# Mutations in a minibinder against a Shewanella DUF3168 protein

The target is a DUF3168 domain-containing protein from Shewanella: MIDIALKDELEKLSMVPVYFMVAPESAIDNFIVITPLANQFNAAMDPRYHVNFQISVYNKSVLNGRILQGVIFDKFYGYSGDINSAKESYRVLNVNLMEQQPIFENDTKLYQFITDINLTMNNR

The starting design is a minibinder of 66 residues: NSSSSSEEVSSKYARLLARIYRLASRNGGKLSKKEVEEALKTIKKLGGDNPEGYEFAKKYILGFLQ

Modelled complex:
Amino acid sequence: MIDIALKDELEKLSMVPVYFMVAPESAIDNFIVITPLANQFNAAMDPRYHVNFQISVYNKSVLNGRILQGVIFDKFYGYSGDINSAKESYRVLNVNLMEQQPIFENDTKLYQFITDINLTMNNR
Amino acid sequence: NSSSSSEEVSSKYARLLARIYRLASRNGGKLSKKEVEEALKTIKKLGGDNPEGYEFAKKYILGFLQ
């Protein structure tokens, strides 16, 4: 699945753990969470479709969180090429990014740096 | 001068680390000791003494060491 491939690419790029939807309690600093966005179903049935994810960089440091978000931006902004998991390769025609306002989580003392990523795929 | 602002510092580190990632990717995800040493020298030259960002970037670069 493309979400597994995105997770694997982000782990290689960032060198931090990457989780789907929810981080485990052991994740206290310097990690990434991927959340599927508003891409309910039609994209999966269309040979050309858009897949959307929210990429959340969590860090106790504003500077370090911004650095990591910037590394992600540099890799993916305008990217065209493959995104690979261990089992599958996905050809991405274009990537659009939108950075949202960061959030501070009082309970965990983590800053969340948010990038919405849209992958345009010509499937298969 | 203006390149030493916090936002510009994070941007310079991000570009450098992204270049290191691309270099490592051509080498199977690894860098030689010499390549790592050169990258570490480069992050020292970024100006603006920011030990937090320097330590983050250093740790990132060392993660590619063979």
């Amino acid at each position: 699945m493309i979400d597994i491939a995105l997770k694997d690419e982000l782990e290689k790029l960032s060198m931090v753990p990457v989780y789907f939807m929810v981080a485990p309690e052991s994740a206290i600093d310097n990690f990434i969470v991927i959340t599927p966005l508003a891409n309910q179903f039609n994209a999966a049935m269309d040979p050309r479709y858009h897949v959307n994810f929210q990429i959340s960089v969590y860090n106790k440091s504003v500077l370090n969180g911004r650095i990591l978000q910037g590394v992600i931006f540099d890799k993916f902004y305008g990217y065209s090429g493959d995104i690979n998991s261990a089992k599958e390769s996905y050809r991405v025609l274009n990537v659009n990014l939108m950075e949202q306002q960061p959030i501070f989580e009082n309970d965990t003392k983590l800053y969340q740096f948010i990038t919405d990523i849209n992958l345009t795929m010509n499937n298969r | 001068n203006s390149s030493s602002s916090s936002e510009e510092v994070s941007s310079k580190y991000a570009r450098l680390l992204a270049r290191i990632y691309r270099l490592a990717s051509r080498n199977g995800g690894k860098l030689s000791k010499k390549e790592v040493e050169e990258a570490l020298k480069t992050i020292k030259k970024l100006g603006g003494d920011n030990p937090e960002g320097y330590e983050f970037a250093k740790k990132y670069i060392l993660g590619f060491l063979q």

The site is largely helical and joins two stretches of the target. One carries K12, L13, S14 and M15; the other runs from S61 to D74, with the hydrophobic I67 and V71 lying between the charged R66 and D74. The binder meets this surface with helices 1 and 3.

All structures and outcomes here come from computational predictions of the interface, not from measurement. Each round mutates the working design, meaning the best binder so far, and is judged against it.

## Round 1: Y21→D and F64→Y

Binder Y21, on helix 1, rests against target K12 and L13, while F64, on helix 3, lies against target M15. With Y21→D and F64→Y, the predicted interface is far worse than that of the working design. No reliable binding pose emerges. Trading an aromatic ring for a short carboxylate beside a leucine is a plausible cause, but the two effects cannot be separated.

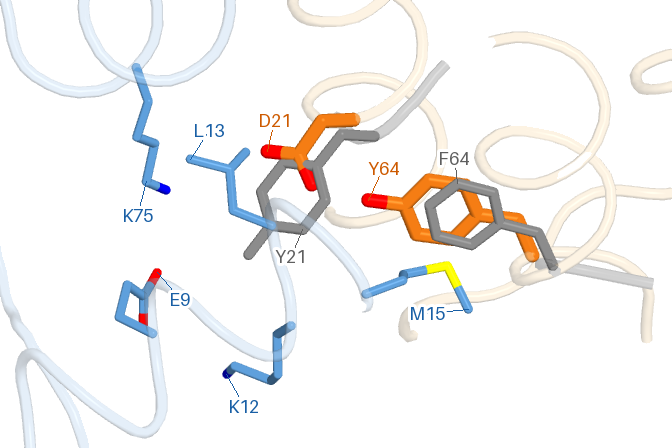
Y21→D and F64→Y, with old side chains in gray, new ones in orange, and target E9, K12, L13, M15 and K75 in blue. These views use one predicted model apiece and draw its polar contacts as dashes; the text counts only contacts that most of the models share.

## Round 2: A14→L

A14→L enlarges a helix 1 residue whose methyl group sits against target G70 and V71. Predicted binding suffers severely. The binder can no longer be placed with confidence. Glycine lets a neighbouring helix approach closely, and leucine probably needs more room than this spot offers.

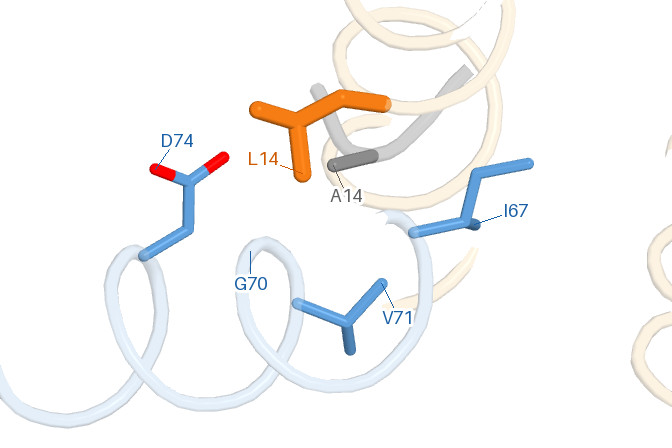
A14→L beside target I67, G70, V71 and D74.

## Round 3: A14→G

A14→G removes the same methyl group from its place against target G70 and V71. In the modelled complex, this change greatly reduces affinity. G14 only grazes target I67, G70, V71 and D74. Binder R15 gains contact with target D74, and Y21 a hydrogen bond to target E9, but these do not compensate. Glycine probably leaves a gap and may also destabilise the helix.

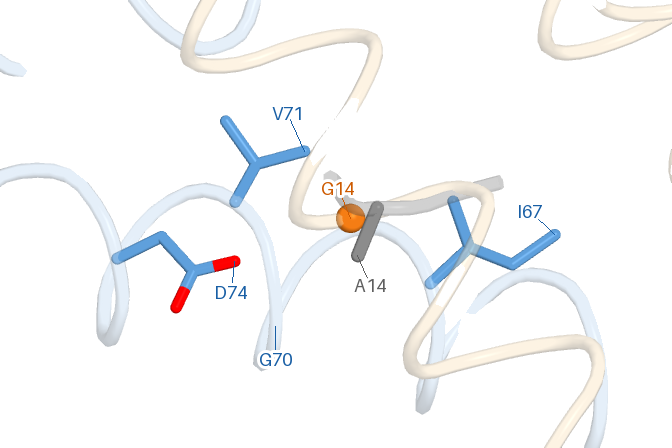
A14→G beside target I67, G70, V71 and D74.

## Round 4: L17→M

L17→M alters the next turn of helix 1, where leucine contacts target V71. If tested, the variant should come out ahead of the working design. M17 keeps that contact and also reaches target I67, suggesting that a longer, unbranched side chain fits this hydrophobic patch better. The mutation is carried forward, and the contacts quoted next are those of the updated model.

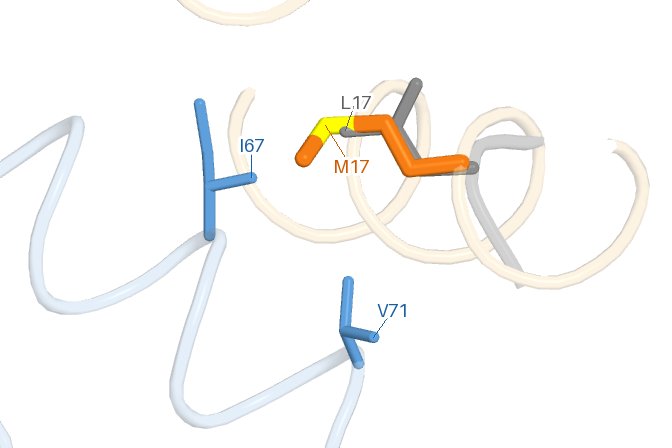
L17→M with target I67 and V71.

## Round 5: Y13→L

Y13→L replaces a helix 1 ring that leans on target I67. Modelled with the target, the variant appears to be a weaker binder. L13 still touches I67, so the contacts alone do not explain the loss, although the broader ring may cover the isoleucine more fully.

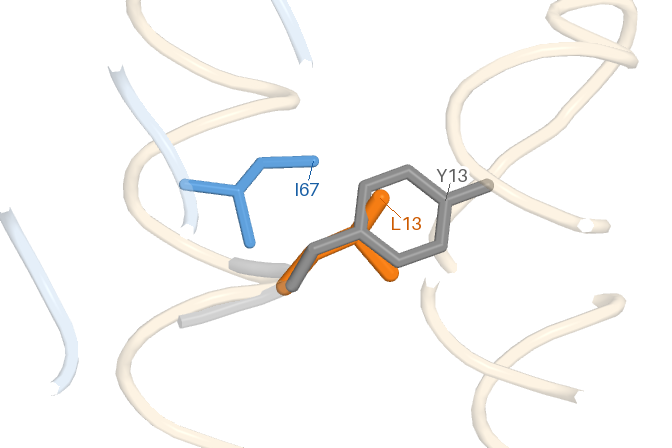
Y13→L next to target I67.

## Round 6: F56→L

Binder F56, on helix 3, nestles among target N64, I67 and L68. F56→L is expected to lower affinity sharply. The prediction settles on no dependable pose. Since leucine is also hydrophobic, the size and flat shape of the ring seem to matter.

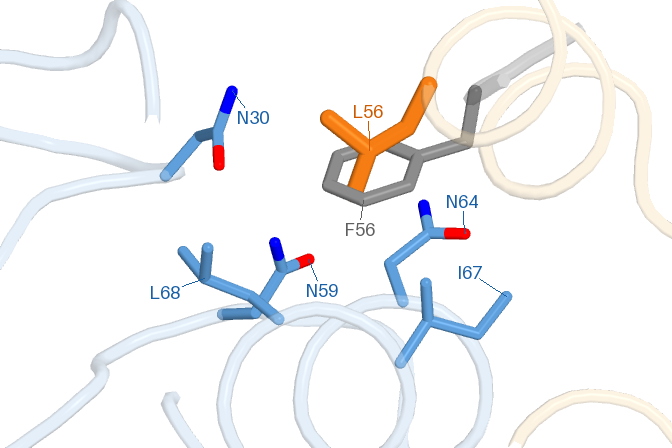
F56→L among target N30, N59, N64, I67 and L68.

## Round 7: S6→D and Y13→L

S6→D changes a helix 1 residue with no steady target contact, while Y13→L again replaces the ring on target I67. The computed interface is worse than that of the working design. D6 just brushes target L63, and L13 stays on I67. The result resembles Y13→L alone, with no sign of rescue by the aspartate.

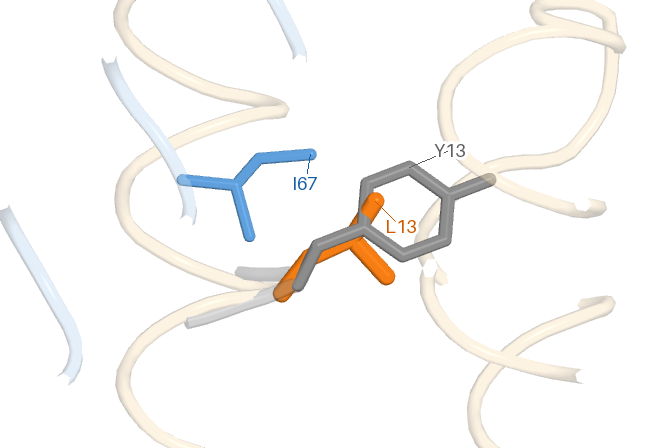
The Y13→L mutation of this pair, with target I67.

## Round 8: E7→R

E7→R reverses the charge of a helix 1 residue that lies against target R66 and forms a salt bridge with it. Predicted binding is essentially unaffected. R7 now puts a positive charge near R66, which would ordinarily be unfavourable, so the contacts do not account for this tolerance. Perhaps the flexible arginines can turn toward solvent. The working design keeps E7.

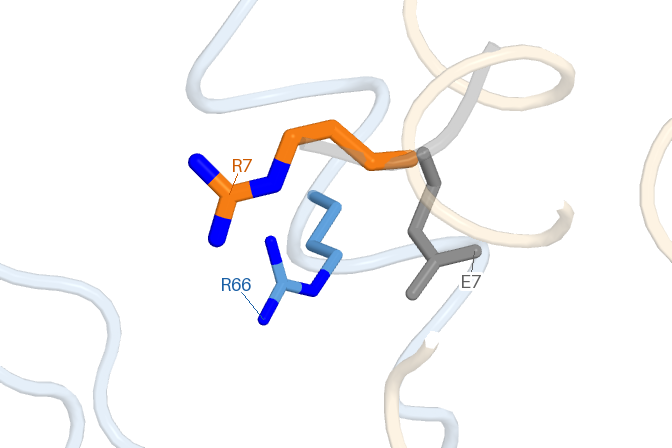
E7→R near target R66.

## Round 9: Y21→F

Y21→F removes the hydroxyl from a tyrosine that hydrogen bonds to target E9 and rests on target K12 and L13. The change is predicted to reduce affinity greatly. No trustworthy pose is found, even though the ring remains. This points to the hydroxyl, and probably its bond to E9, as an important anchor.

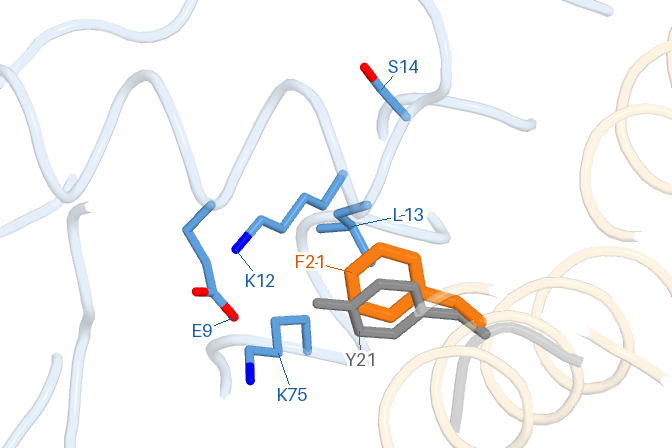
Y21→F, laid onto the earlier design's pose, with target E9, K12, L13, S14 and K75.

## Round 10: Y60→R

Binder Y60, on helix 3, hydrogen bonds to the backbone of target L13 and lies over target S14 and M15. In a test, Y60→R should fall far behind the working design. Its placement on the target is uncertain. Arginine can donate hydrogen bonds, but probably cannot replace a rigid ring that both covers the surface and positions the donor.

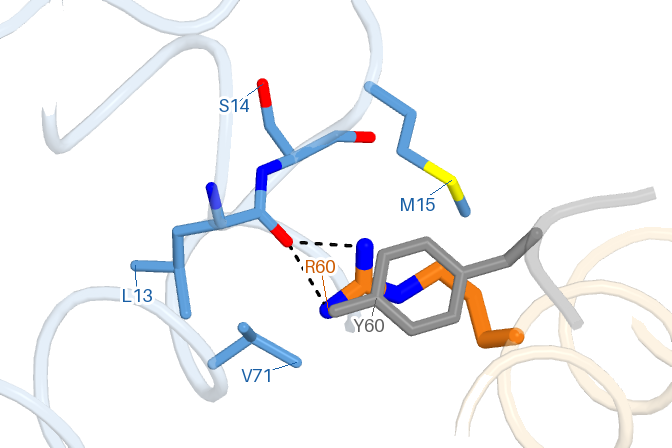
Y60→R with target L13, S14, M15 and V71.

## Round 11: E7→S and V9→A

E7→S and V9→A shorten two helix 1 residues, the first salt-bridged to target R66 and the second skimming target L63. The modelled variant seems to bind more weakly. S7 scarcely reaches R66, and A9 has no steady contact. Since arginine is tolerated at position 7, the lost salt bridge is an unlikely sole cause; reduced side-chain bulk at either position may contribute.

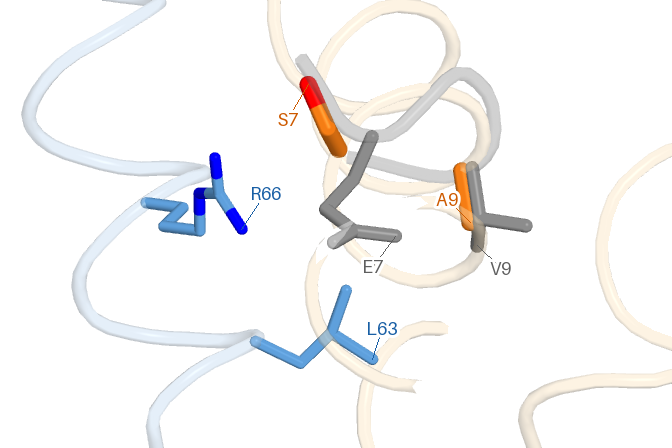
E7→S and V9→A near target L63 and R66.

## Round 12: F56→I and G63→I

On helix 3, F56→I replaces the ring against target N64, I67 and L68, and G63→I adds a side chain where the binder only grazes target M15. The pair is expected to cut affinity severely. No convincing complex is predicted. Losing the ring could suffice, as with F56→L, though crowding at binder position 63 is also possible.

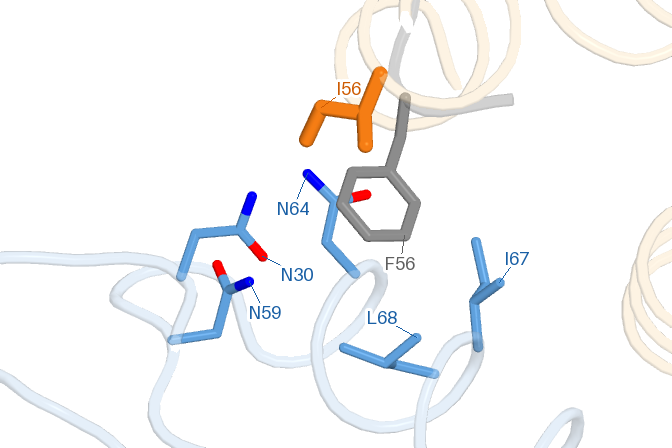
F56→I, laid onto the earlier design's pose, among target N30, N59, N64, I67 and L68.

## Round 13: E52→I

E52→I replaces a helix 3 glutamate that hydrogen bonds to S61 in a target loop. The interface is predicted to be far poorer than the working design's. I52 makes only glancing contact with target S61 and N64. It appears to give up a polar anchor without gaining useful packing.

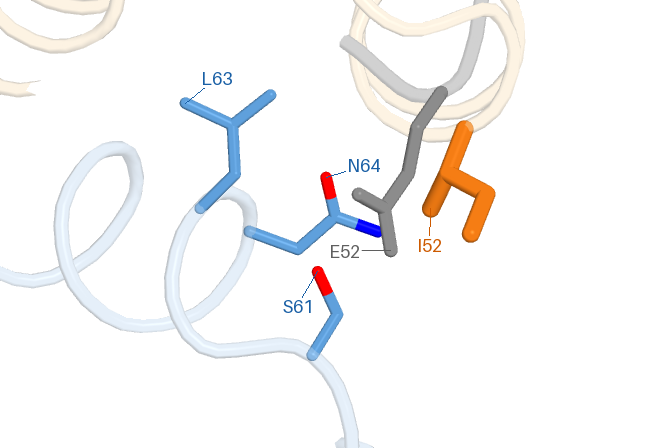
E52→I beside target S61, L63 and N64.

## Round 14: N50→W and F64→M

N50→W enlarges a binder loop residue that hardly reaches target L63, and F64→M replaces the ring on target M15. Computed binding suffers heavily. With no reliable pose, the new contacts are unknown. Tryptophan may disturb the loop, methionine may cover M15 less well, or both.

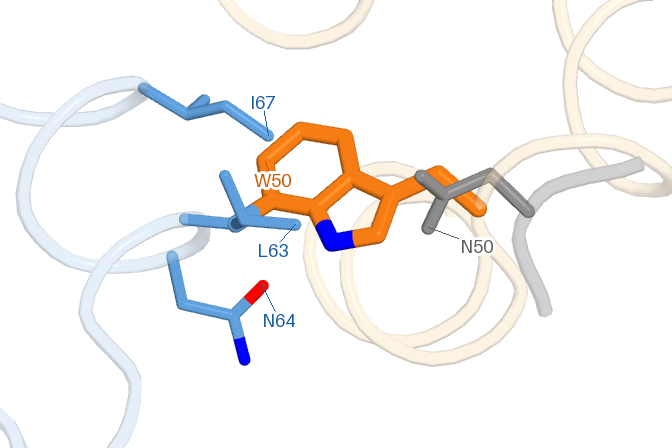
N50→W near target L63, N64 and I67.

## Round 15: S10→M and N50→V

S10→M lengthens a helix 1 residue set against target R66 and I67, while N50→V changes the loop residue near target L63. Together they strongly reduce modelled affinity. M10 touches target L63, R66 and I67, and V50 remains marginal. Binder Y60 gains packing against target L13, but A14 loses its contact with target I67. Methionine may wedge helix 1 out of position, although valine could equally upset the loop.

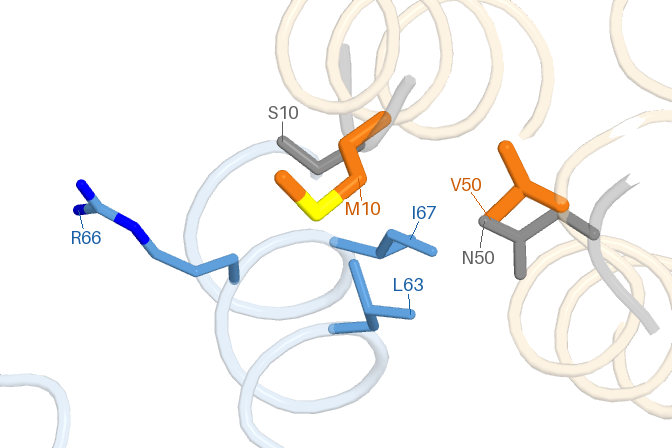
S10→M and N50→V with target L63, R66 and I67.

## Round 16: Y21→A and F56→M

Y21→A trims the residue that meets target E9, K12 and L13, and F56→M changes the one against target N64, I67 and L68. If tested, this variant should trail the working design by a wide margin. It has no well-defined pose. Both rings look important from earlier single mutations, so either loss could be responsible.

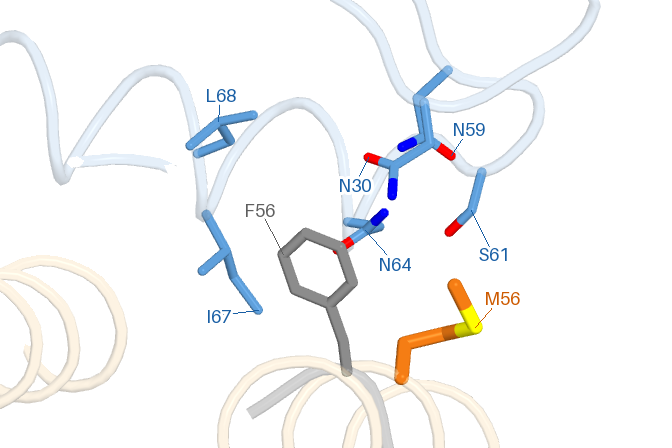
F56→M among target N30, N59, S61, N64, I67 and L68.

## Round 17: A14→V and E52→F

A14→V adds branching against target I67 and G70, while E52→F removes the hydrogen bond partner of target S61. In the model, the variant looks a far weaker binder. Its position on the target is unresolved. Crowding at position 14 and a lost polar contact at 52 would both fit earlier rounds, but neither is isolated here.

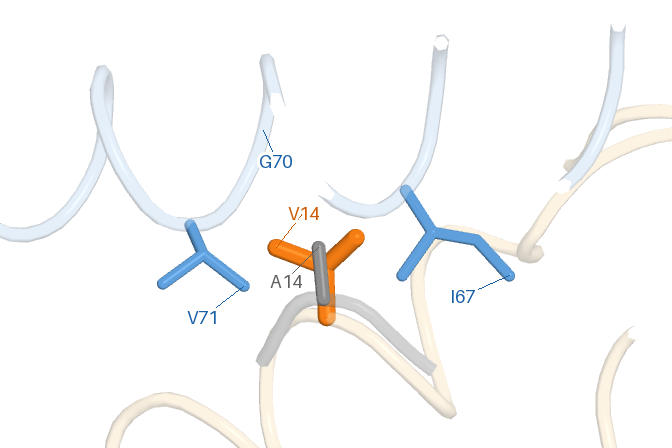
A14→V, laid onto the earlier design's pose, beside target I67, G70 and V71.

## Round 18: S10→M and Y21→R

S10→M enlarges the residue against target R66 and I67, and Y21→R replaces the tyrosine at target E9, K12 and L13. These mutations are expected to lower affinity greatly. No credible pose results. Arginine could in principle pair with E9, but it lacks the ring and would lie near the positive K12. Bulk at position 10 may add to the cost.

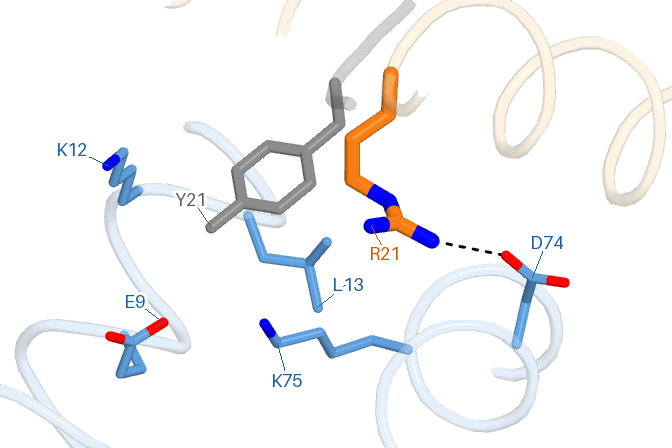
Y21→R with target E9, K12, L13, D74 and K75.

## Round 19: S10→A and K59→N

S10→A removes a hydroxyl beside target R66 and I67, and K59→N changes a helix 3 residue with no steady target contact. The predicted interface is better than that of the working design. A10 keeps the serine's partners, and N59 still makes no lasting contact. Binder V9 and E52 now settle against target L63, while Y21 loses its packing against target K12. Alanine, being small, nonpolar and helix-favouring, plausibly suits position 10, but its effect is not separated from that of K59→N. Both mutations are carried forward.

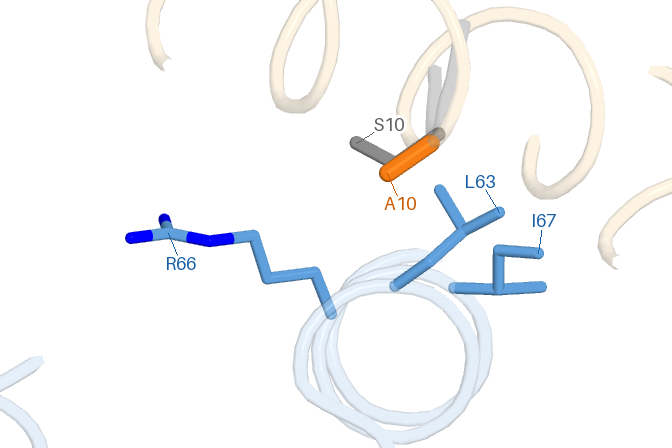
S10→A with target L63, R66 and I67.

## The design with S10→A, L17→M and K59→N

The best design overall has this sequence: NSSSSSEEVASKYARLMARIYRLASRNGGKLSKKEVEEALKTIKKLGGDNPEGYEFAKNYILGFLQ

Its interface is modelled with confidence, and it is predicted to bind far better than the starting design.

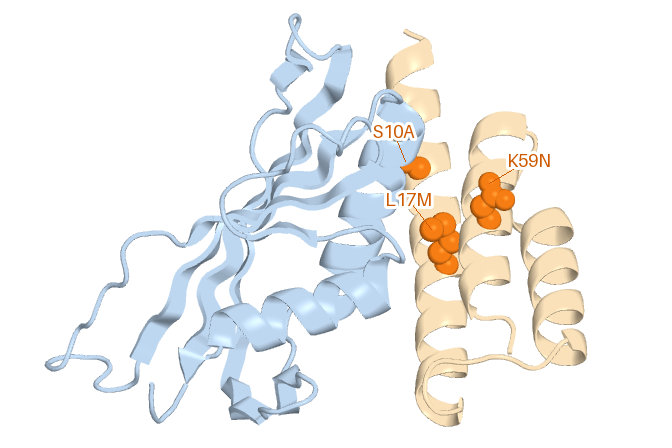
The final complex, with the target in pale blue, the binder in pale orange, and the side chains from S10→A, L17→M and K59→N as orange spheres.

## What this target wants from a binder

The predictions favour a close hydrophobic fit around target I67, G70 and V71. Binder position 14 does best with alanine, since both leucine and glycine fare far worse. Position 17 prefers methionine to leucine, and position 13 prefers tyrosine to leucine. On helix 3, phenylalanine at 56 covers target N64, I67 and L68, and every variant with an aliphatic residue there loses heavily. Position 10 appears to suit alanine rather than methionine, though all the evidence comes from paired mutations, and the favoured alanine arrives together with N59.

Around this core, the predictions favour specific polar anchors: binder Y21 with its hydroxyl on target E9, Y60 on the backbone of target L13, and E52 on target S61. Binder A18 and R22 meet target D74, the latter through a salt bridge, but neither is varied. Binder F64 on target M15 and V9 on target L63 are changed only in unfavourable pairs, so keeping them is prudent, although their individual value is unknown. The charge at binder position 7 seems to matter little, despite its salt bridge with target R66.

The models thus argue against removing the interface's aromatic rings, stripping the hydrogen-bonding groups from positions 21, 52 and 60, or adding bulk where the helices approach most closely. They favour modest adjustments of fit that leave these features in place.